Shaping a minibinder to a blue copper domain

The surface this binder covers is made mostly of loops, with a little strand at one edge, and mixes nonpolar side chains with polar and charged ones. It belongs to a bacterial blue (type 1) copper domain-containing protein, and the 91-residue minibinder meets it mainly through its third and fourth helices. All structures here are computed, as is every verdict on whether a mutation strengthens, weakens or maintains binding.

Target sequence: MPEDEESTTSVGEALPEEGSLAEDVMISGYAYRPATVRVKVGGTVTWTNQDQVAHTATADGGSFDTKLISQGKSASVTFDKAGTYPYHCTPHPNMKGTVIVE

Starting binder: QKEEIKAFLKAFADFLKKAKKEYGNKAAKEMYELALENEEELEKYFEKNPEEFKDFIAVFDYLKENGFDEEDWEAFKEMFENIIKRAKEEQ

Structure prediction before any mutation:
Amino acid sequence: MPEDEESTTSVGEALPEEGSLAEDVMISGYAYRPATVRVKVGGTVTWTNQDQVAHTATADGGSFDTKLISQGKSASVTFDKAGTYPYHCTPHPNMKGTVIVE
Amino acid sequence: QKEEIKAFLKAFADFLKKAKKEYGNKAAKEMYELALENEEELEKYFEKNPEEFKDFIAVFDYLKENGFDEEDWEAFKEMFENIIKRAKEEQ
């Protein structure tokens, strides 16, 4: 029985699921939105690309790489270690973002 | 510039032809045929949309430098198909 959507969807206005174990980042206008996202240890970040050009989310330190995400598609990474993970788009290296895992 | 776009599209088609032959790659075969069939539309589109031309080159360079896997090939093919669709819609 999925009570999960109730804790995330209905109460999103207070402590939404994006503030705990699942966060979404939109790629739009050659930018990650939000540019900085926070998840708990064990949390998952999902990137969805709205730009016509394909983008990646690639960790500066090499710990993750979504590969190319085409328009309208998504890719996810689960973070098992606390830390700060700056990342970029490899084809467009001036596109920068940060995942904070705590 | 128009001459730069023509030169790129020729080199791109040549690359796709090789990728199709060496890997038997369905995506490369489909993209090669699309590139040949839509050469004029692509030239006009990239001439009108120079930032999209630069971005297309950047993604193509990424693919050449980071190796091709099936996920990257499919994502690139989808990007290319969408460019062709927009190029035809601007007619």

Mutations are always in the binder, and each design is built from, and compared with, the best design so far.

1. What does Ala58Trp do in helix 3? The alanine only grazes the target's Pro91 and His92. Predicted affinity is far lower with tryptophan. The binder no longer settles into a reliable position, probably because the large double ring cannot fit against this loop.

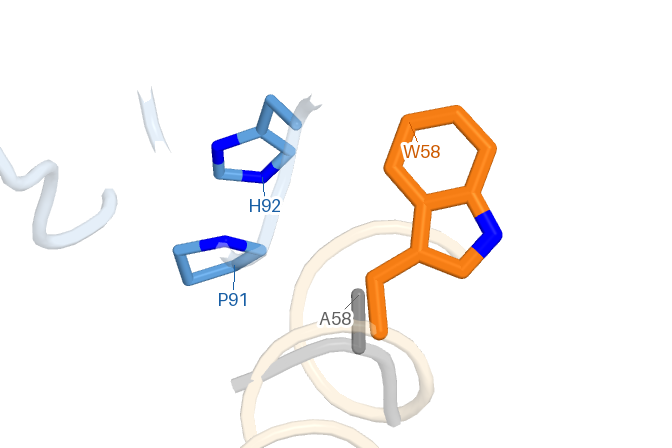
Ala58Trp beside the target's Pro91 and His92, with the old side chain in gray, the new one in orange and target residues in blue. Each close-up shows one of several predicted models, with close polar atoms joined by dashes; the text counts only contacts that most of the models share.

2. How does Val59Gly fare, given that the valine rests against the target's Leu68? It is predicted to bind worse. Glycine keeps no lasting contact, although the binder's Arg86 gains a hydrogen bond to the target's Gln52. Lost nonpolar packing and a floppier helix could both contribute.

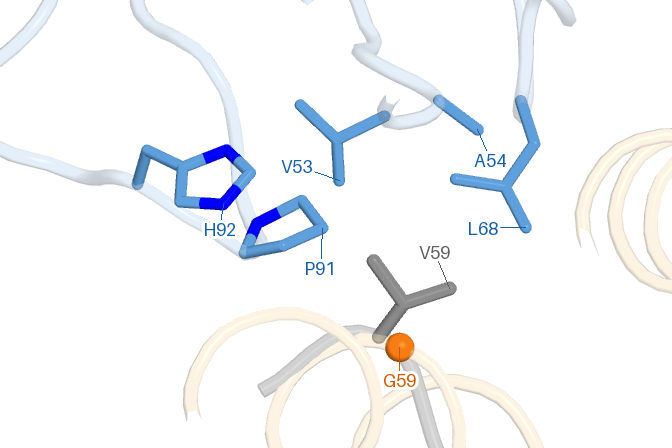
Val59Gly with the target's Val53, Ala54, Leu68 and Pro91.

3. What comes of Glu71Gln in helix 4, where the glutamate just brushes the target's Lys67? The mutation is computed to be highly favorable and is carried forward. Glutamine lies against Lys67 and hydrogen bonds to the target backbone at Thr66 and Leu68, while the binder's Asp69 loses its salt bridge to Lys67. Unlike a carboxylate, an amide can donate hydrogen bonds to backbone carbonyls, which may explain the gain.

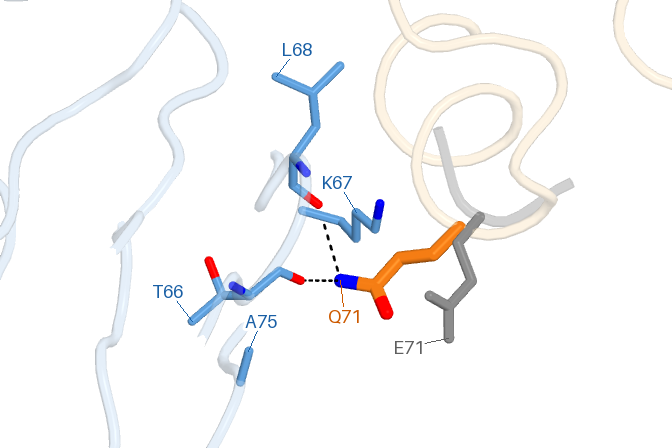
Glu71Gln with the target's Thr66, Lys67 and Leu68.

4. Does Met79Gln suit the spot where methionine covers the target's Val53 and Ala54? This design ranks lower. Glutamine still touches Val53 but trades packing on Ala54 for a hydrogen bond to its backbone. The patch seems to prefer a nonpolar partner.

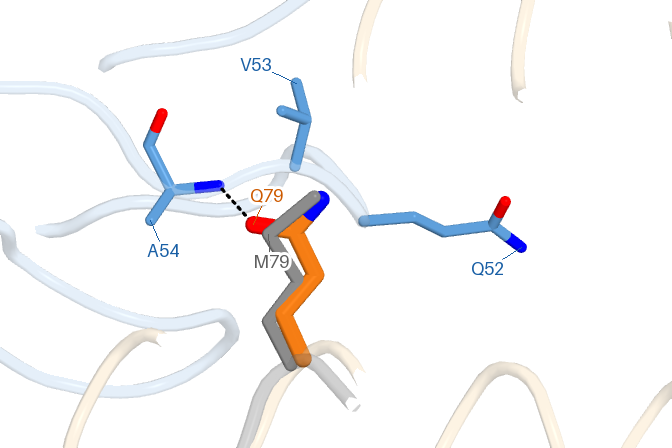
Met79Gln with the target's Gln52, Val53 and Ala54.

5. What happens with Asp72Val? The aspartate sits against the target's Lys67 and Leu68 and hydrogen bonds to the Leu68 backbone. Predicted affinity is lower. Valine keeps the packing but cannot make that bond, and the binder's Gln71 loses its own bond to Leu68. New polar contacts from the binder's Tyr62 and Asp69 apparently do not compensate.

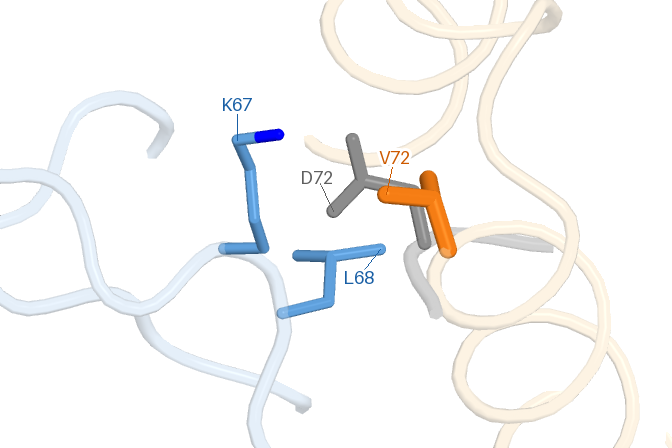
Asp72Val with the target's Lys67 and Leu68.

6. How about Val59Tyr, replacing a valine that now touches the target's Leu68 and Pro91? The design is predicted to bind much worse. No dependable bound arrangement emerges, suggesting that the space valine fills is too tight for an aromatic ring.

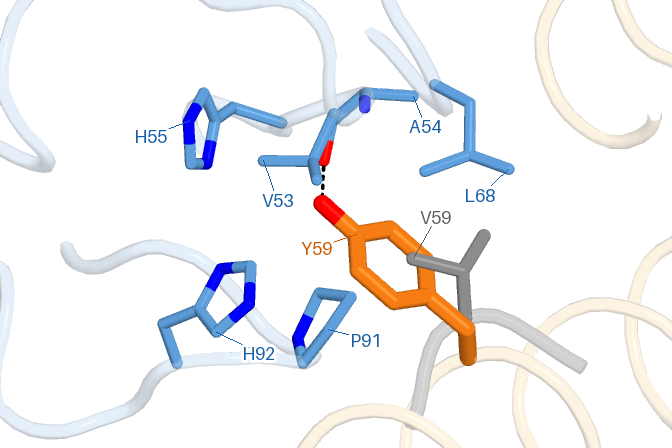
Val59Tyr among the target's Val53, Ala54, His55, Leu68, Pro91 and His92.

7. What is the effect of Tyr62Ser? The tyrosine spans the target's Thr56, Leu68, Thr90 and Pro91. The change is computed to be strongly unfavorable. Serine reaches only Thr90 and Pro91, and the binder's Asp72 also slips off Leu68. The broad ring probably matters because it bridges several target loops at once.

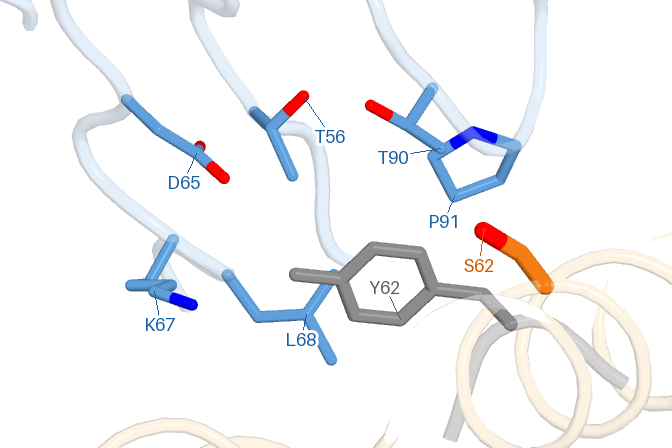
Tyr62Ser with the target's Thr56, Leu68, Thr90 and Pro91.

8. Where does Glu78Ile land? The glutamate touches and hydrogen bonds to the target's Ser70 and forms a salt bridge with its Lys73. Predicted affinity is essentially unchanged, and the mutation is not kept. Isoleucine retains only the packing on Ser70, so those polar links may add little, as is common where water competes for them.

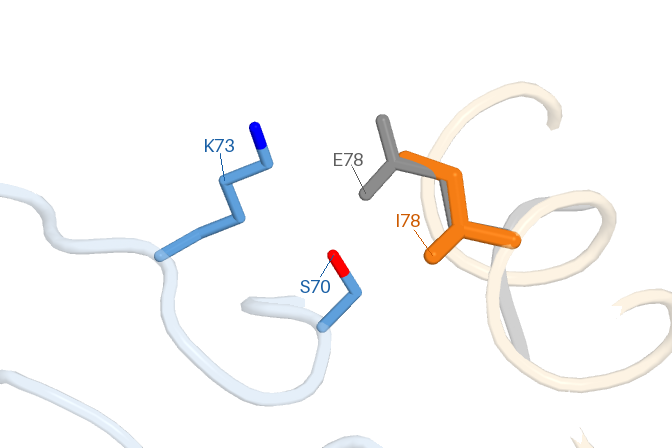
Glu78Ile with the target's Ser70 and Lys73.

9. What does the charge reversal Arg86Glu do, where arginine leans on the target's Gln52? The design ranks lower. Glutamate replaces the packing with a hydrogen bond to Gln52. Losing arginine's long contact surface may be the cost, or perhaps adding negative charge opposite an acidic target.

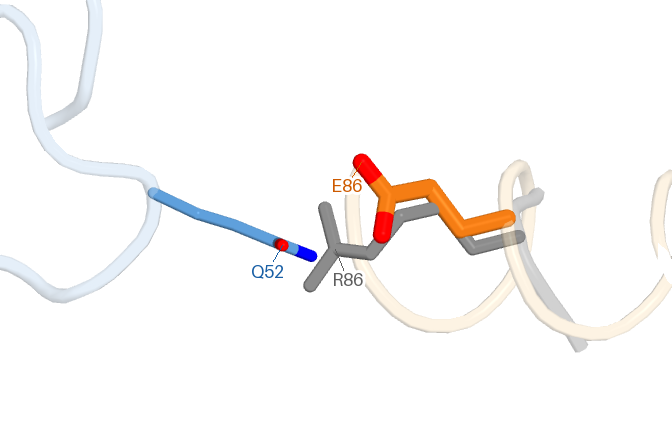
Arg86Glu with the target's Gln52.

10. How does Gln71Phe compare? The glutamine lies on the target's Lys67 and bonds to the backbone of Thr66 and Leu68. Predicted affinity is much lower, and the modelled complex becomes uncertain. Phenylalanine brings bulk and cannot make those hydrogen bonds, either of which could be responsible.

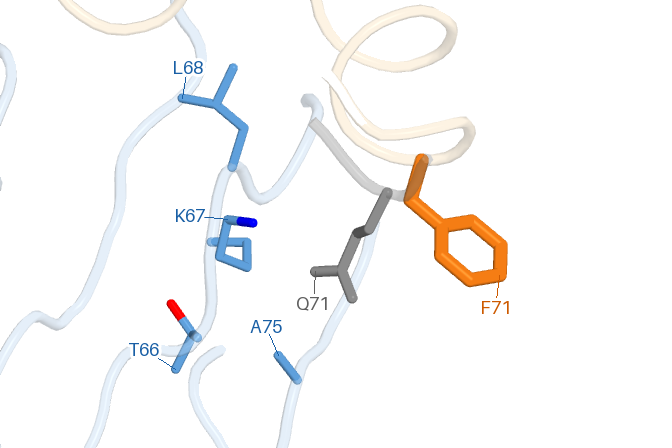
Gln71Phe with the target's Thr66, Lys67 and Leu68.

11. What do Asp72Asn and Glu78Asp do together? Asp72 contacts the target's Lys67 and Leu68, including the Leu68 backbone, while Glu78 engages the target's Ser70 and Lys73. The pair is predicted to bind better, and both are carried forward. Asn72 keeps the backbone bond and Leu68 packing but leaves Lys67, Asp78 preserves the glutamate's contacts, and the binder's Asp69 regains its salt bridge to Lys67. A neutral amide may suit the backbone better, but the credit cannot be divided.

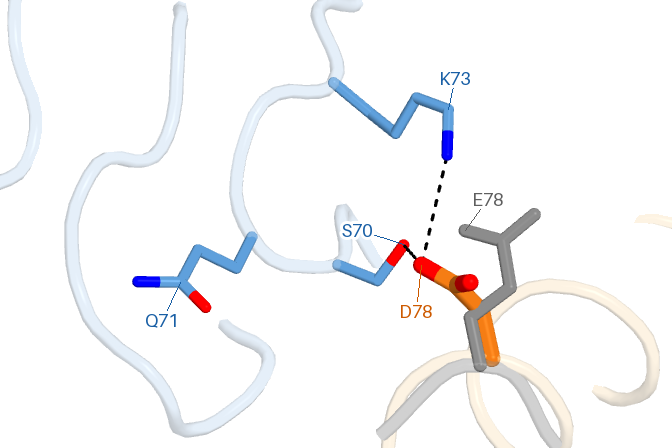
Glu78Asp with the target's Ser70, Gln71 and Lys73.

12. What follows from Glu51Gln with Val59Thr? Glu51 has no persistent target contact, and Val59 touches the target's Leu68 and Pro91. The design ranks about level, and neither mutation is adopted. Gln51 skims the target's Tyr30, while Thr59 keeps Leu68 but loses Pro91. Threonine's valine-like shape probably makes it an adequate substitute.

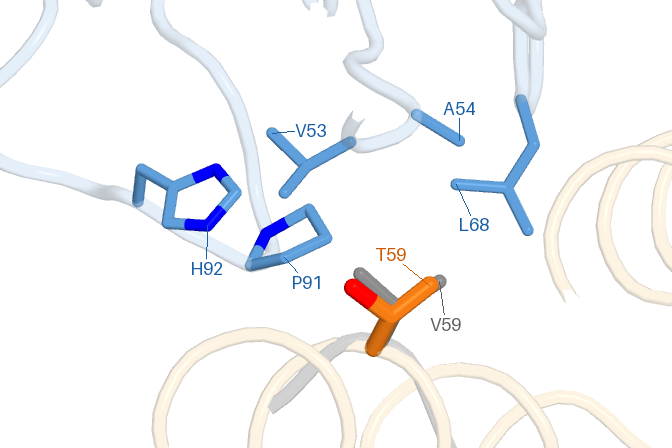
Val59Thr with the target's Val53, Ala54, Leu68 and Pro91.

13. How does Phe56Ile combined with Asn72Asp turn out? Phe56 makes no regular target contact, whereas Asn72 touches the target's Leu68 and bonds to its backbone. The combination is computed to be unfavorable. Ile56 also stays clear of the target, Asp72 keeps the backbone bond and adds Lys67 packing, and the binder's Met79 loses the target's Ala54. This fits a preference for asparagine at 72, but Ile56 could instead disturb the binder's own core.

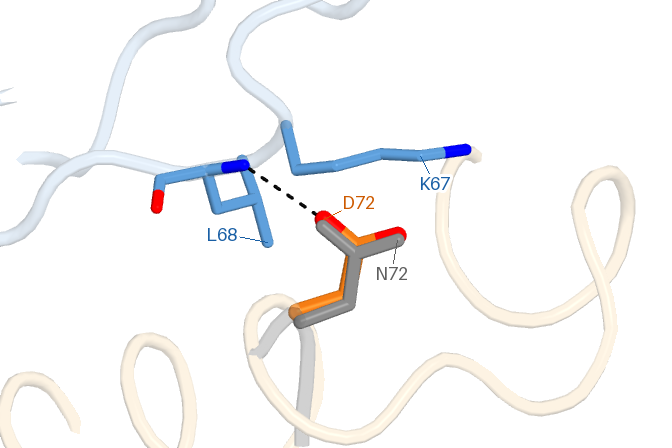
Asn72Asp with the target's Lys67 and Leu68.

14. And Asn72Met, at the same asparagine that holds the target's Leu68 by packing and a backbone bond? It ranks far lower, with no trustworthy placement of the binder. Like valine, methionine cannot supply that bond, and its length may add crowding.

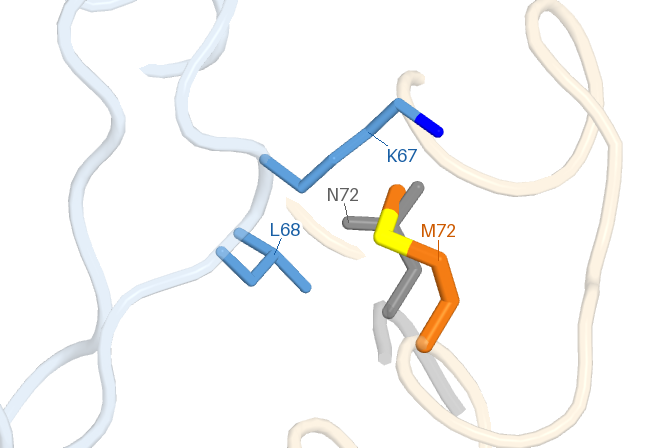
Asn72Met with the target's Lys67 and Leu68.

15. What does Glu51Gln do alone, at a glutamate with no stable reach to the target? Predicted affinity holds about steady, and the mutation is left behind. Glutamine again only skims the target's Tyr30. This suggests that Val59Thr was also near neutral in design 12.

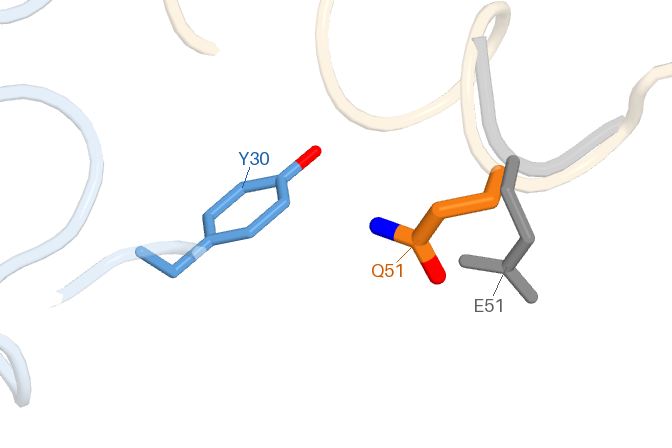
Glu51Gln with the target's Tyr30.

16. What about Ala58Ile, where alanine makes glancing contact with the target's Pro91? Predicted affinity is higher, and this becomes the best design so far. Isoleucine packs against Pro91 as the binder's Val59 gives up that contact, and the binder's Asn72 now touches the target's Lys67. A medium nonpolar side chain seems to fill space that alanine leaves empty and tryptophan overfills.

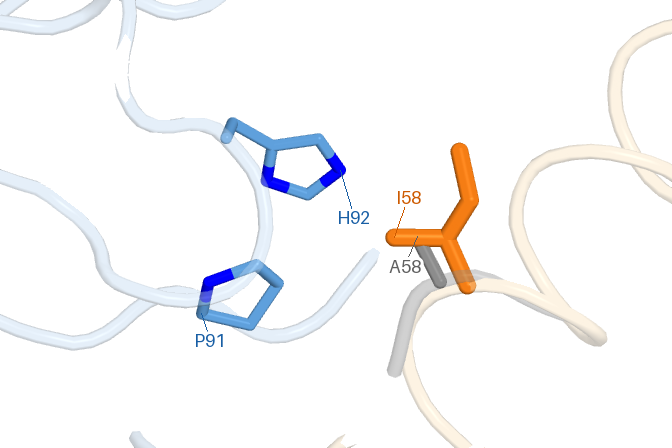
Ala58Ile with the target's Pro91 and His92.

17. How do Glu52Tyr and Ala75Thr perform together? The binder's Glu52 scarcely meets the target's Gln52, and the binder's Ala75 sits on the target's Leu68. This design is predicted to bind far worse. Yet Tyr52 touches and hydrogen bonds to Gln52, while Thr75 bonds to the Leu68 backbone and contacts the target's Leu68, Ile69 and Ser70. These added contacts do not explain the drop, and neither mutation can be singled out.

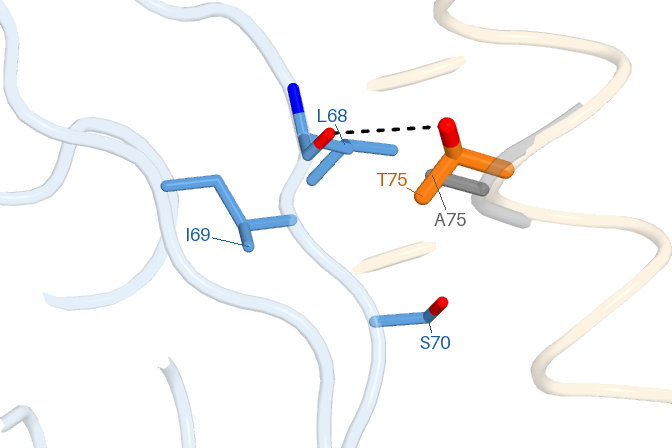
Ala75Thr with the target's Leu68, Ile69 and Ser70.

18. What results from Ile58Phe plus Arg86Lys? Ile58 rests on the target's Pro91, and Arg86 on the target's Gln52. The pair is computed to be very unfavorable. Phe58 only brushes the target's Pro91 and His92, Lys86 keeps the Gln52 packing and adds a hydrogen bond, and the binder's Asn72 loses the target's Lys67. The tryptophan result makes the ring at 58 the likelier cause, though lysine may contribute.

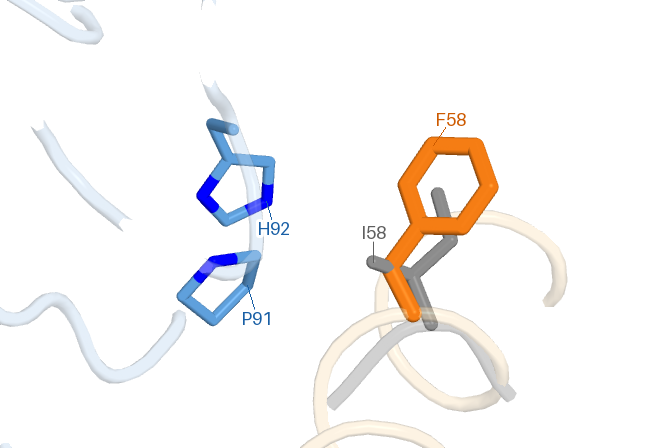
Ile58Phe with the target's Pro91 and His92.

Design 16 is the best overall, carrying Ala58Ile, Glu71Gln, Asp72Asn and Glu78Asp. It is predicted to bind far better than the starting binder, with a confidently modelled interface.

Final binder: QKEEIKAFLKAFADFLKKAKKEYGNKAAKEMYELALENEEELEKYFEKNPEEFKDFIIVFDYLKENGFDEQNWEAFKDMFENIIKRAKEEQ

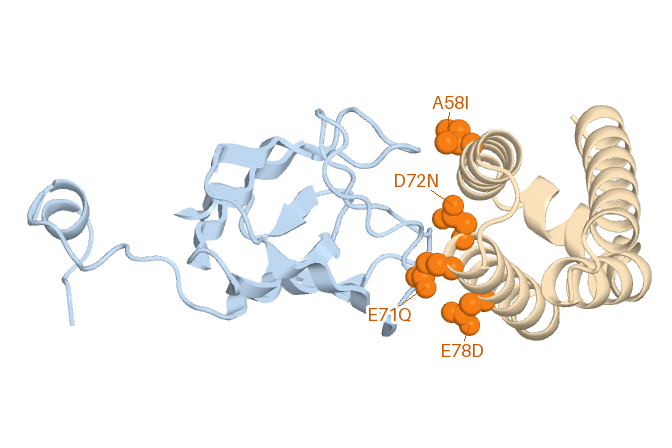
The whole final complex, with the target in pale blue, the binder in pale orange and side chains that differ from the start as orange spheres.

The predictions favor a binder that closely surrounds the target's Leu68 and Pro91. In helix 3, that means tyrosine's broad ring at 62, a medium aliphatic side chain at 58, and valine or threonine at 59. In helix 4, they favor the amides Gln71 and Asn72 bonding to the target's Leu68 backbone, though asparagine's advantage over aspartate was never isolated. Nonpolar Met79 suits the target's Val53 and Ala54, and arginine is preferred to glutamate at 86.

Binder positions 51 and 78 look tolerant, while the binder's Asp55 and Asp69 make polar contacts but were never varied. The predictions argue against aromatic rings at 58, 59 and 71, nonpolar replacements at 72, and stripping down 59 or 62. Extra contacts alone are no guarantee of higher predicted affinity.